Designing a minibinder against a Paracoccaceae porin

The target is a porin family protein from Paracoccaceae, possibly one domain of it: MKHIKSAALAIALLMPATVMAQDWGGFYGGLQIGRGDFGLDGTATTTDNTYGVFGGYNQDFGSYVLGLELEAEGSNITTSGGTDLDSQYGAKARAGYKVGNGLIFATLGYAVIDTSNLGTGRGATYGIGYDHTITDRMFFGIEYQRHDIGNLSGAIPDAELDQVSVRAGFRF

The starting binder has 78 residues in three helices: GLKELAARLIAFAKNNPDDKVAIYKQAIEVAKEQKRQNDEDAAKGGGPSEVSKAIRETLELFIEFTEQELKEAEAQQQ

Backbone model:
Amino acid sequence: MKHIKSAALAIALLMPATVMAQDWGGFYGGLQIGRGDFGLDGTATTTDNTYGVFGGYNQDFGSYVLGLELEAEGSNITTSGGTDLDSQYGAKARAGYKVGNGLIFATLGYAVIDTSNLGTGRGATYGIGYDHTITDRMFFGIEYQRHDIGNLSGAIPDAELDQVSVRAGFRF
Amino acid sequence: GLKELAARLIAFAKNNPDDKVAIYKQAIEVAKEQKRQNDEDAAKGGGPSEVSKAIRETLELFIEFTEQELKEAEAQQQ
């Protein structure tokens, strides 16, 4: 109802700014560990650990959040052909909606991976996740993301990486 | 598997954001499944690497911490 939304906006504008805390705004960073499924050209995937760090910045707009996040990860993944996924870096835009004590979010961005013998690949990364506030400054999260990677050297140019990560973070 | 558990938690939290007890229980399930997969790979490889040991310990700490938060949330509902 339009009149109810207008009244809620008017009431919110009358509140002191210090009463409406920005729970998700600002810089944040943390650690993440996960399981990744890595495959070349749609062949059978190999599953193993991923691990790394993330950092970013959120702008809090009240009911929703927009932000940027960088990540750097290593992995234990070795394909059946002997290719190691040595490292992964990502730069992601992040959009989230506040739900209770948490944030449902989606990501879209750019990823670079380094392999042991197929060179460097790059492509799109996208995902969905949930961050849950533990304290004023601490949160945990779970993220499901996919990387569609191309431009690898050698005989197999394309790669896919799906991963689920548990993450623990700190807001500054 | 792990992907299904993670997707279920994300969907559950979206639709039931105030049910901390159920959210924490599902977060523990995800972490326990991740731990089982890590331990399974270590057994197949003839023992855990140092990275695999660190991951297991981190997941154990996460589970212990989240179990404490779960107990507090359950007590607040009582």

The site lies mostly across the target's strands. It offers hydrophobic side chains such as Ile33, Phe140, Ile142 and Val166, with charged ones such as Arg35, Asp37 and Asp162 nearby. Every structure and binding effect described here is a computational prediction, not a measurement. Each trial alters the current lead, initially the starting binder, and is compared with it.

What happens with Ser49Thr + Ile55Leu? Predicted affinity falls sharply, and no reliable complex emerges. In the lead, loop residue Ser49 only grazes the target's Asn76, while Ile55 in helix 3 rests on the target's Ile33 and Asn49. Leucine branches differently from isoleucine and may fit that surface poorly, though the threonine could also be responsible.

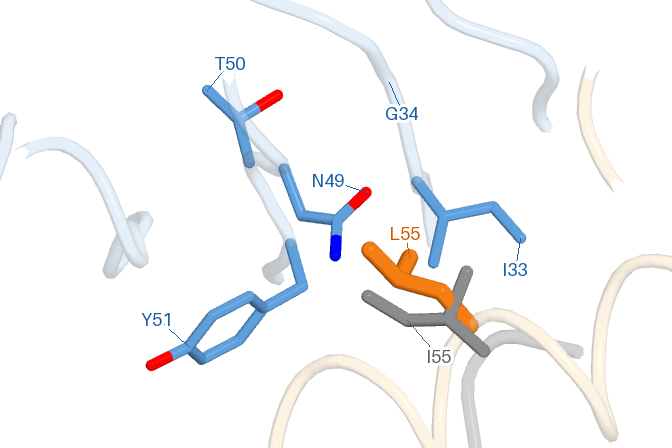
Ile55Leu overlaid on the earlier pose near target Ile33 and Asn49, with the old side chain gray, the new one orange and target residues blue. Dashes in these pictures mark polar contacts in a single prediction; the description keeps to bonds found in a majority of the models.

How does Gln26Leu + Val30Ile + Phe62Tyr fare? It is predicted to bind better and becomes the current lead. Position 26 makes no lasting contact either way. Ile30 in helix 2 still meets the target's Ile142, and Tyr62 in helix 3 still lies against the target's Phe140 and Val166. Slightly larger side chains may fill this hydrophobic patch better, but with the same partners, the contacts leave the gain unexplained.

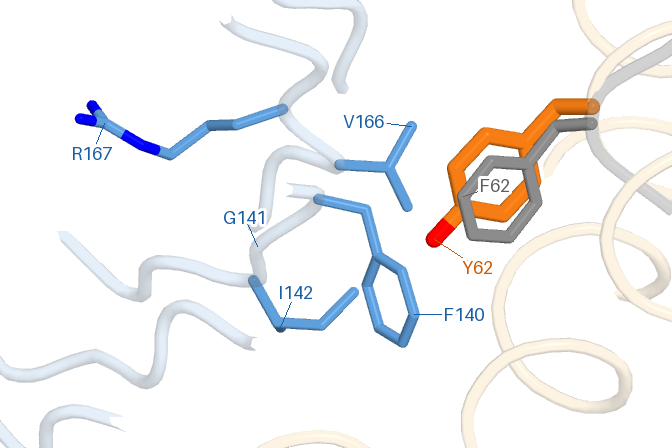
Phe62Tyr beside target Phe140 and Val166.

What about Ile30Phe + Gly45Asp + Val51Ser? Predicted affinity drops steeply. Phe30 reaches beyond the target's Ile142 to Val164 and Val166, but the binder's Leu2 and Ala6 lose hold of Val164, suggesting that the ring crowds helix 1. Asp45 brings a negative charge near the target's Asp48, where glycine had no lasting contact. Ser51 stays against the target's Tyr51 and adds a hydrogen bond to its Asn76. New contacts evidently need not improve a design.

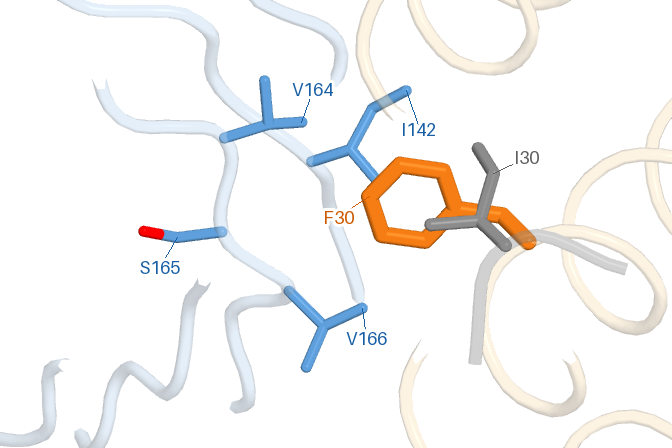
Ile30Phe beside target Ile142, Val164 and Val166.

Where does Leu2Arg + Lys14Pro + Gln34Ala lead? The variant is predicted to bind far worse, with no dependable placement. In the lead, Leu2 touches the target's Arg35 and Val164, Lys14 leans on its Ile104, and Gln34 hydrogen-bonds to the backbone of its Ile33. Arginine could repel Arg35, proline could disturb helix 1, and alanine cannot make that bond.

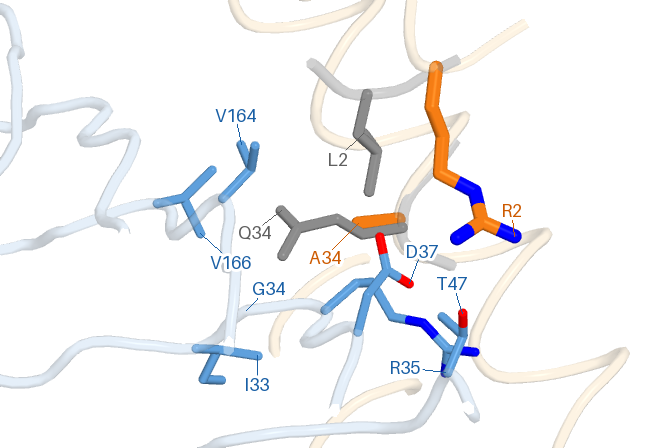
Leu2Arg and Gln34Ala overlaid on the earlier pose near target Ile33, Arg35 and Val164.

What does Lys3Glu + Pro17Leu + Asp18Pro do? Predicted affinity falls a long way, and the binding mode becomes uncertain. The lead's Lys3 forms salt bridges with the target's Asp37 and Asp162, so glutamate would probably turn attraction into repulsion. Shifting the proline may also reshape the binder loop, where Pro17 sits on the target's Val99 and Asp18 brushes its Gly100.

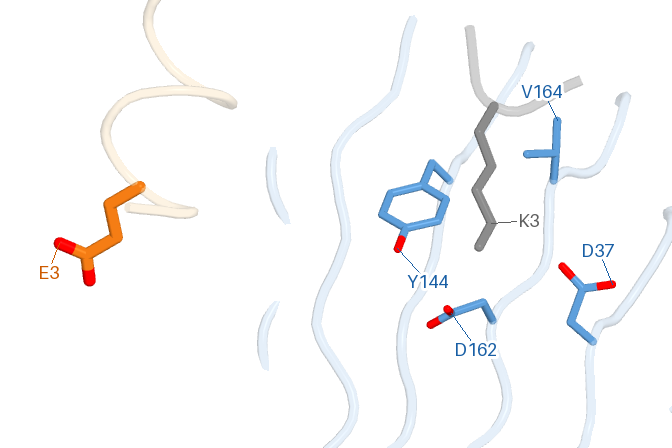
Lys3Glu overlaid on the earlier pose near target Asp37 and Asp162.

And Asn38His + Phe65Tyr? This pair is predicted to bind much worse. His38 in helix 2 keeps asparagine's hydrogen bond to the target's Asn49. Tyr65 in helix 3 keeps the contact with the target's Ile134 and also reaches its Phe140. A hydroxyl might be costly in those nonpolar surroundings, but the contacts do not account for the loss.

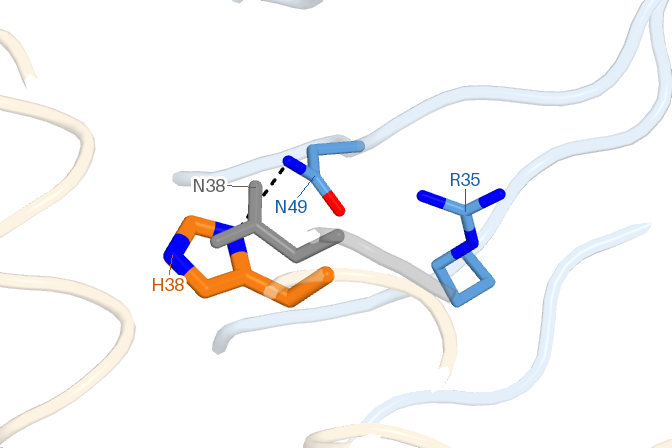
Asn38His beside target Arg35 and Asn49.

What comes of Lys20His + Gln34Glu, both in helix 2? Predicted affinity rises, and this becomes the current lead. Lys20 hardly reached the target's Asn101, whereas His20 settles against both Asn101 and the target's His132. Glu34 exchanges the hydrogen bond to the target's Ile33 backbone for one to its Val166 backbone, and stays beside its positively charged Arg35. Either substitution could supply the gain.

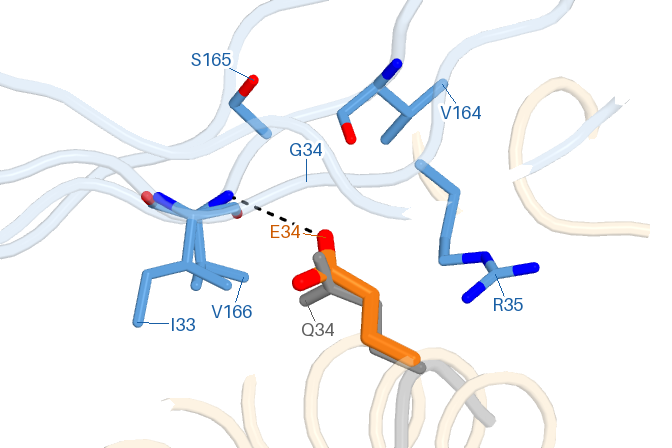
Gln34Glu beside target Ile33, Arg35 and Val166.

What follows from Ala27Met + Glu34Gln + Glu69Lys? The design is predicted to bind better and takes over as the current lead. Ala27 in helix 2 touched the target's Phe140, and the longer, flexible methionine spans both that ring and the target's His132, although the binder's His20 now loses His132. Lys69 in helix 3 keeps glutamate's contact with the target's Ile134 and adds a hydrogen bond to its backbone. Gln34 regains its bond to the target's Ile33 backbone. Since opposite swaps at position 34 both accompany gains, their partner substitutions may matter more.

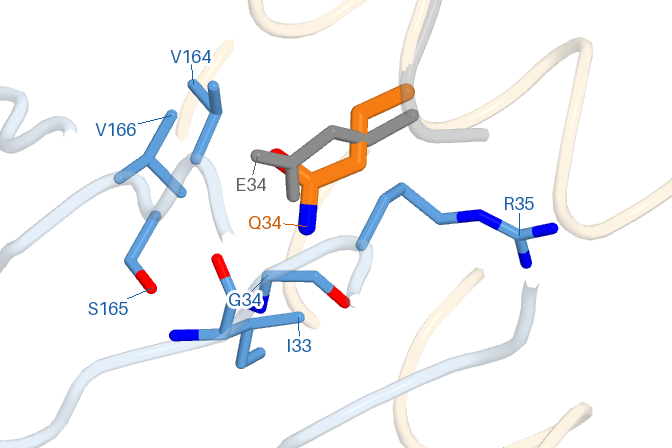
Glu34Gln beside target Ile33, Gly34 and Arg35.

How does the interface respond to Ile30Trp + Gln37Trp + Val51Trp? Predicted affinity plunges, leaving no convincing complex. The lead's Ile30 and Val51 fit against the target's Ile142 and Tyr51 respectively, and Gln37 hydrogen-bonds to its Arg35. The bulky rings may simply lack room, as with phenylalanine at position 30, and Trp37 also gives up the amide that suits arginine.

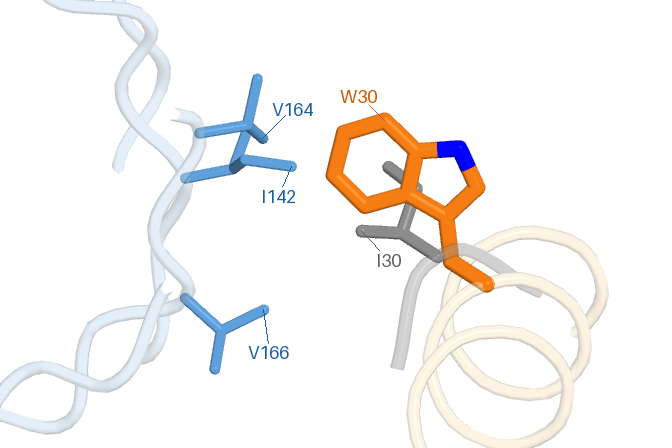
Ile30Trp overlaid on the earlier pose near target Ile142, Val164 and Val166.

What is the effect of His20Lys + Phe65Pro? The variant is predicted to bind far worse and cannot be placed reliably. His20 touched the target's Asn101, but earlier leads managed with lysine there. Proline is the likelier cause, since it removes a ring nestled among the target's Ile134, Met138 and Phe140 and may kink helix 3.

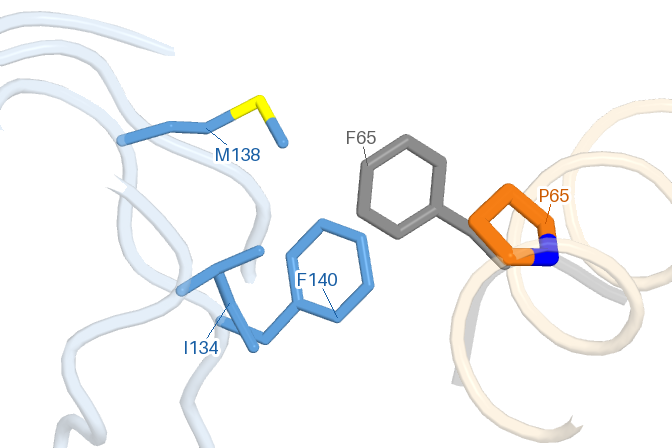
Phe65Pro overlaid on the earlier pose near target Ile134, Met138 and Phe140.

What about Leu2Ala + Ala6Asn + Tyr24Ser? Predicted affinity falls heavily, and no trustworthy arrangement remains. Alanine shortens the side chain that reached the target's Arg35 and Val164, while asparagine puts a polar group where Ala6 met the target's Ile142. Serine is probably too short to replace Tyr24 in helix 2, which both touches and hydrogen-bonds to the target's His132.

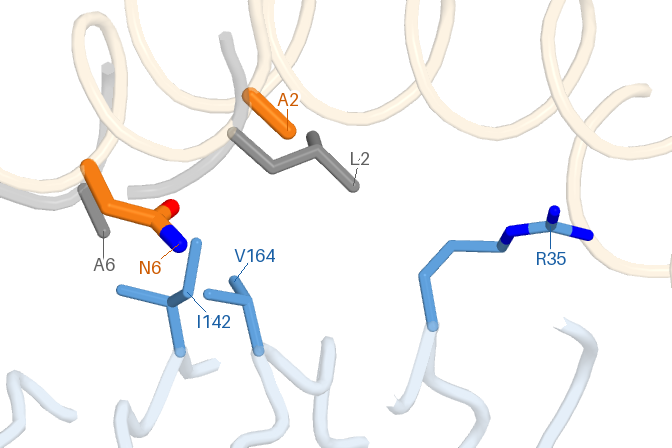
Ala6Asn and Leu2Ala overlaid on the earlier pose near target Arg35, Ile142 and Val164.

How does Gln37Ser + Asn38Arg + Val51Phe turn out? It is predicted to bind much worse. Ser37 still hydrogen-bonds to the target's Arg35 but no longer lies along it. Arg38 touches the target's Asn49 without asparagine's hydrogen bond. Phe51 stays on the target's Tyr51, while the binder's Ile55 loses Asn49. The fit around these polar residues seems to loosen.

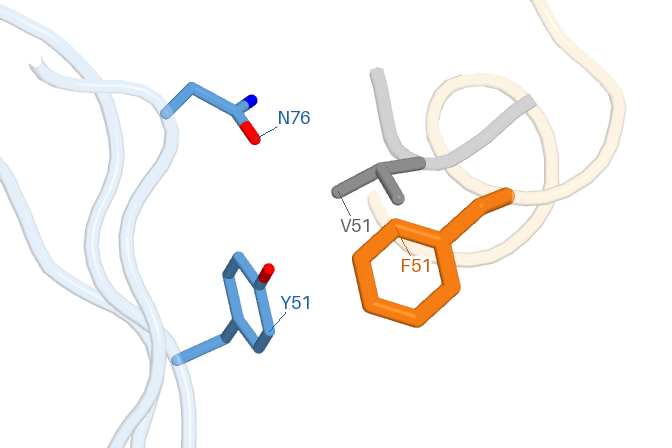
Val51Phe beside target Tyr51 and Asn76.

What happens with Lys14Ile + Gln34Met + Tyr62Ala? Predicted affinity drops greatly, with the binder's position unresolved. Isoleucine changes the shape presented to the target's Ile104, and methionine lacks the amide that bonded to its Ile33 backbone. Alanine removes the ring covering the target's Phe140 and Val166. The loss of that bond and that ring is a plausible explanation.

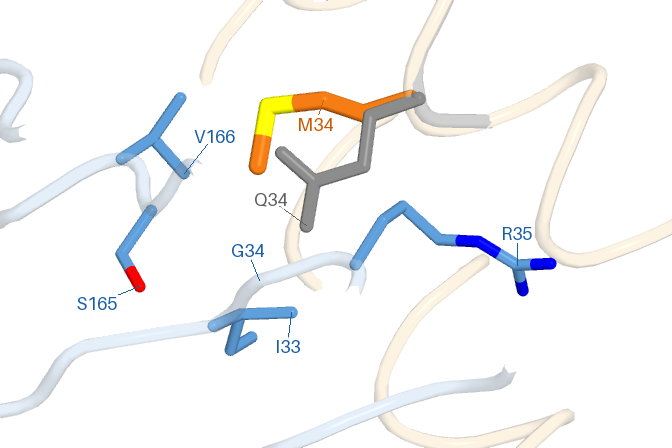
Gln34Met overlaid on the earlier pose near target Ile33, Gly34 and Arg35.

And Leu9Lys + Ala13Val + Asp41Glu? This design is predicted to bind far worse. In helix 1, Leu9 rested on the target's Tyr130, but lysine finds no lasting partner, while Val13 keeps Tyr130 and adds the target's Ile104. In helix 2, Asp41 formed a salt bridge with the target's Arg35, despite lying near its Asp48. Glu41 scarcely reaches Arg35, which suggests that length matters as well as charge.

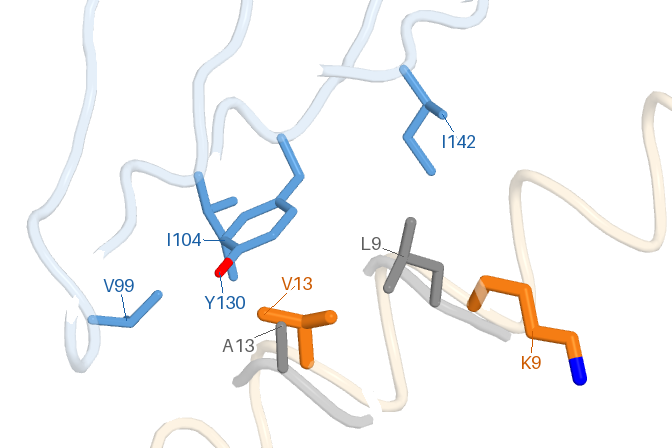
Ala13Val and Leu9Lys near target Ile104, Tyr130 and Ile142.

Where does His20Tyr + Tyr24Thr + Gln34Trp leave the design? Predicted affinity falls steeply, without a credible complex. Tyrosine enlarges the ring beside the target's Asn101, and threonine, like serine, probably cannot reach its His132. Tryptophan puts bulk where a slender amide met the target's Ile33, Gly34 and Arg35. Any of these could contribute.

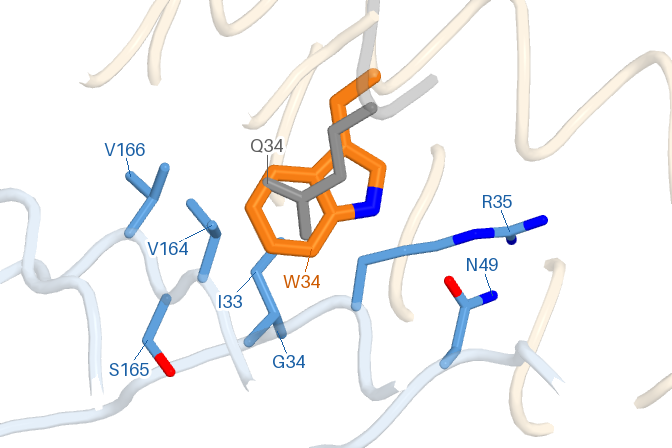
Gln34Trp beside target Ile33, Gly34 and Arg35.

What does Lys3Gln + Lys14Arg + Ile23Tyr bring? It is predicted to bind much worse, and its placement is uncertain. Neutral glutamine cannot keep Lys3's salt bridge with the target's Asp162. Arginine puts a broader tip near the target's Ile104, and tyrosine may crowd the spot where Ile23 in helix 2 meets the target's Tyr130 and His132.

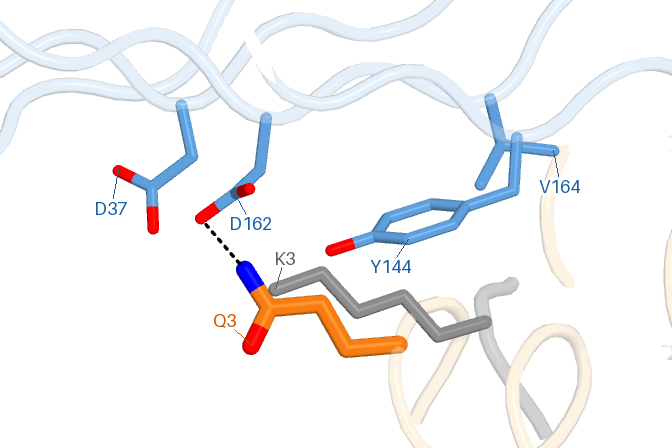
Lys3Gln beside target Asp37, Tyr144 and Asp162.

The best design overall is the lead from the eighth trial, carrying Lys20His + Gln26Leu + Ala27Met + Val30Ile + Phe62Tyr + Glu69Lys. It is predicted to bind far better than the start, with a confidently modelled interface: GLKELAARLIAFAKNNPDDHVAIYKLMIEIAKEQKRQNDEDAAKGGGPSEVSKAIRETLELYIEFTEQKLKEAEAQQQ

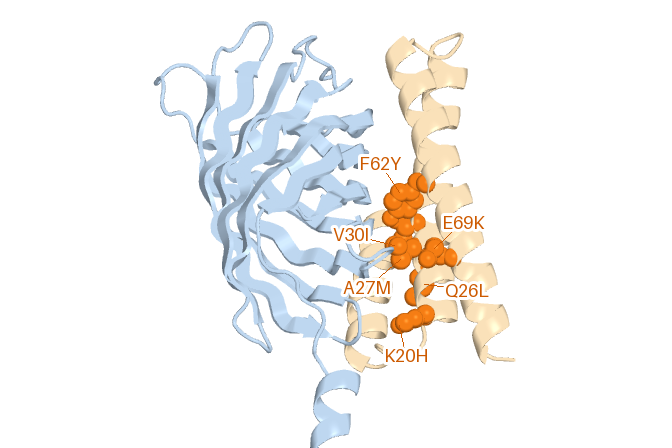
The final complex, with the target pale blue, the binder pale orange and side chains that differ from the start as orange spheres.

What, then, does this target want? Substitutions always came in groups, so each preference is an inference. The predictions favor a closely fitted hydrophobic core: binder Ala6 and Ile30 on the target's Ile142, Met27 on its Phe140 and His132, and aromatic Tyr62 and Phe65 around its Phe140. Nonpolar binder residues extend that surface, with Leu2 on the target's Val164, Leu9 on its Tyr130, Val51 on its Tyr51 and Ile55 on its Ile33.

Around the core, the predictions favor polar side chains of suitable reach. These are binder Lys3 at the target's Asp162, Tyr24 at its His132, Gln37 and Asp41 at its Arg35, and Asn38 at its Asn49. Backbone hydrogen bonds from binder Lys69 and from glutamine or glutamate at position 34 also appear in improved designs. The predictions argue against large rings at binder positions 30 and 51, prolines within helices, loss of the positive charge at 3, and trimming the aromatic side chains at 24, 62 and 65.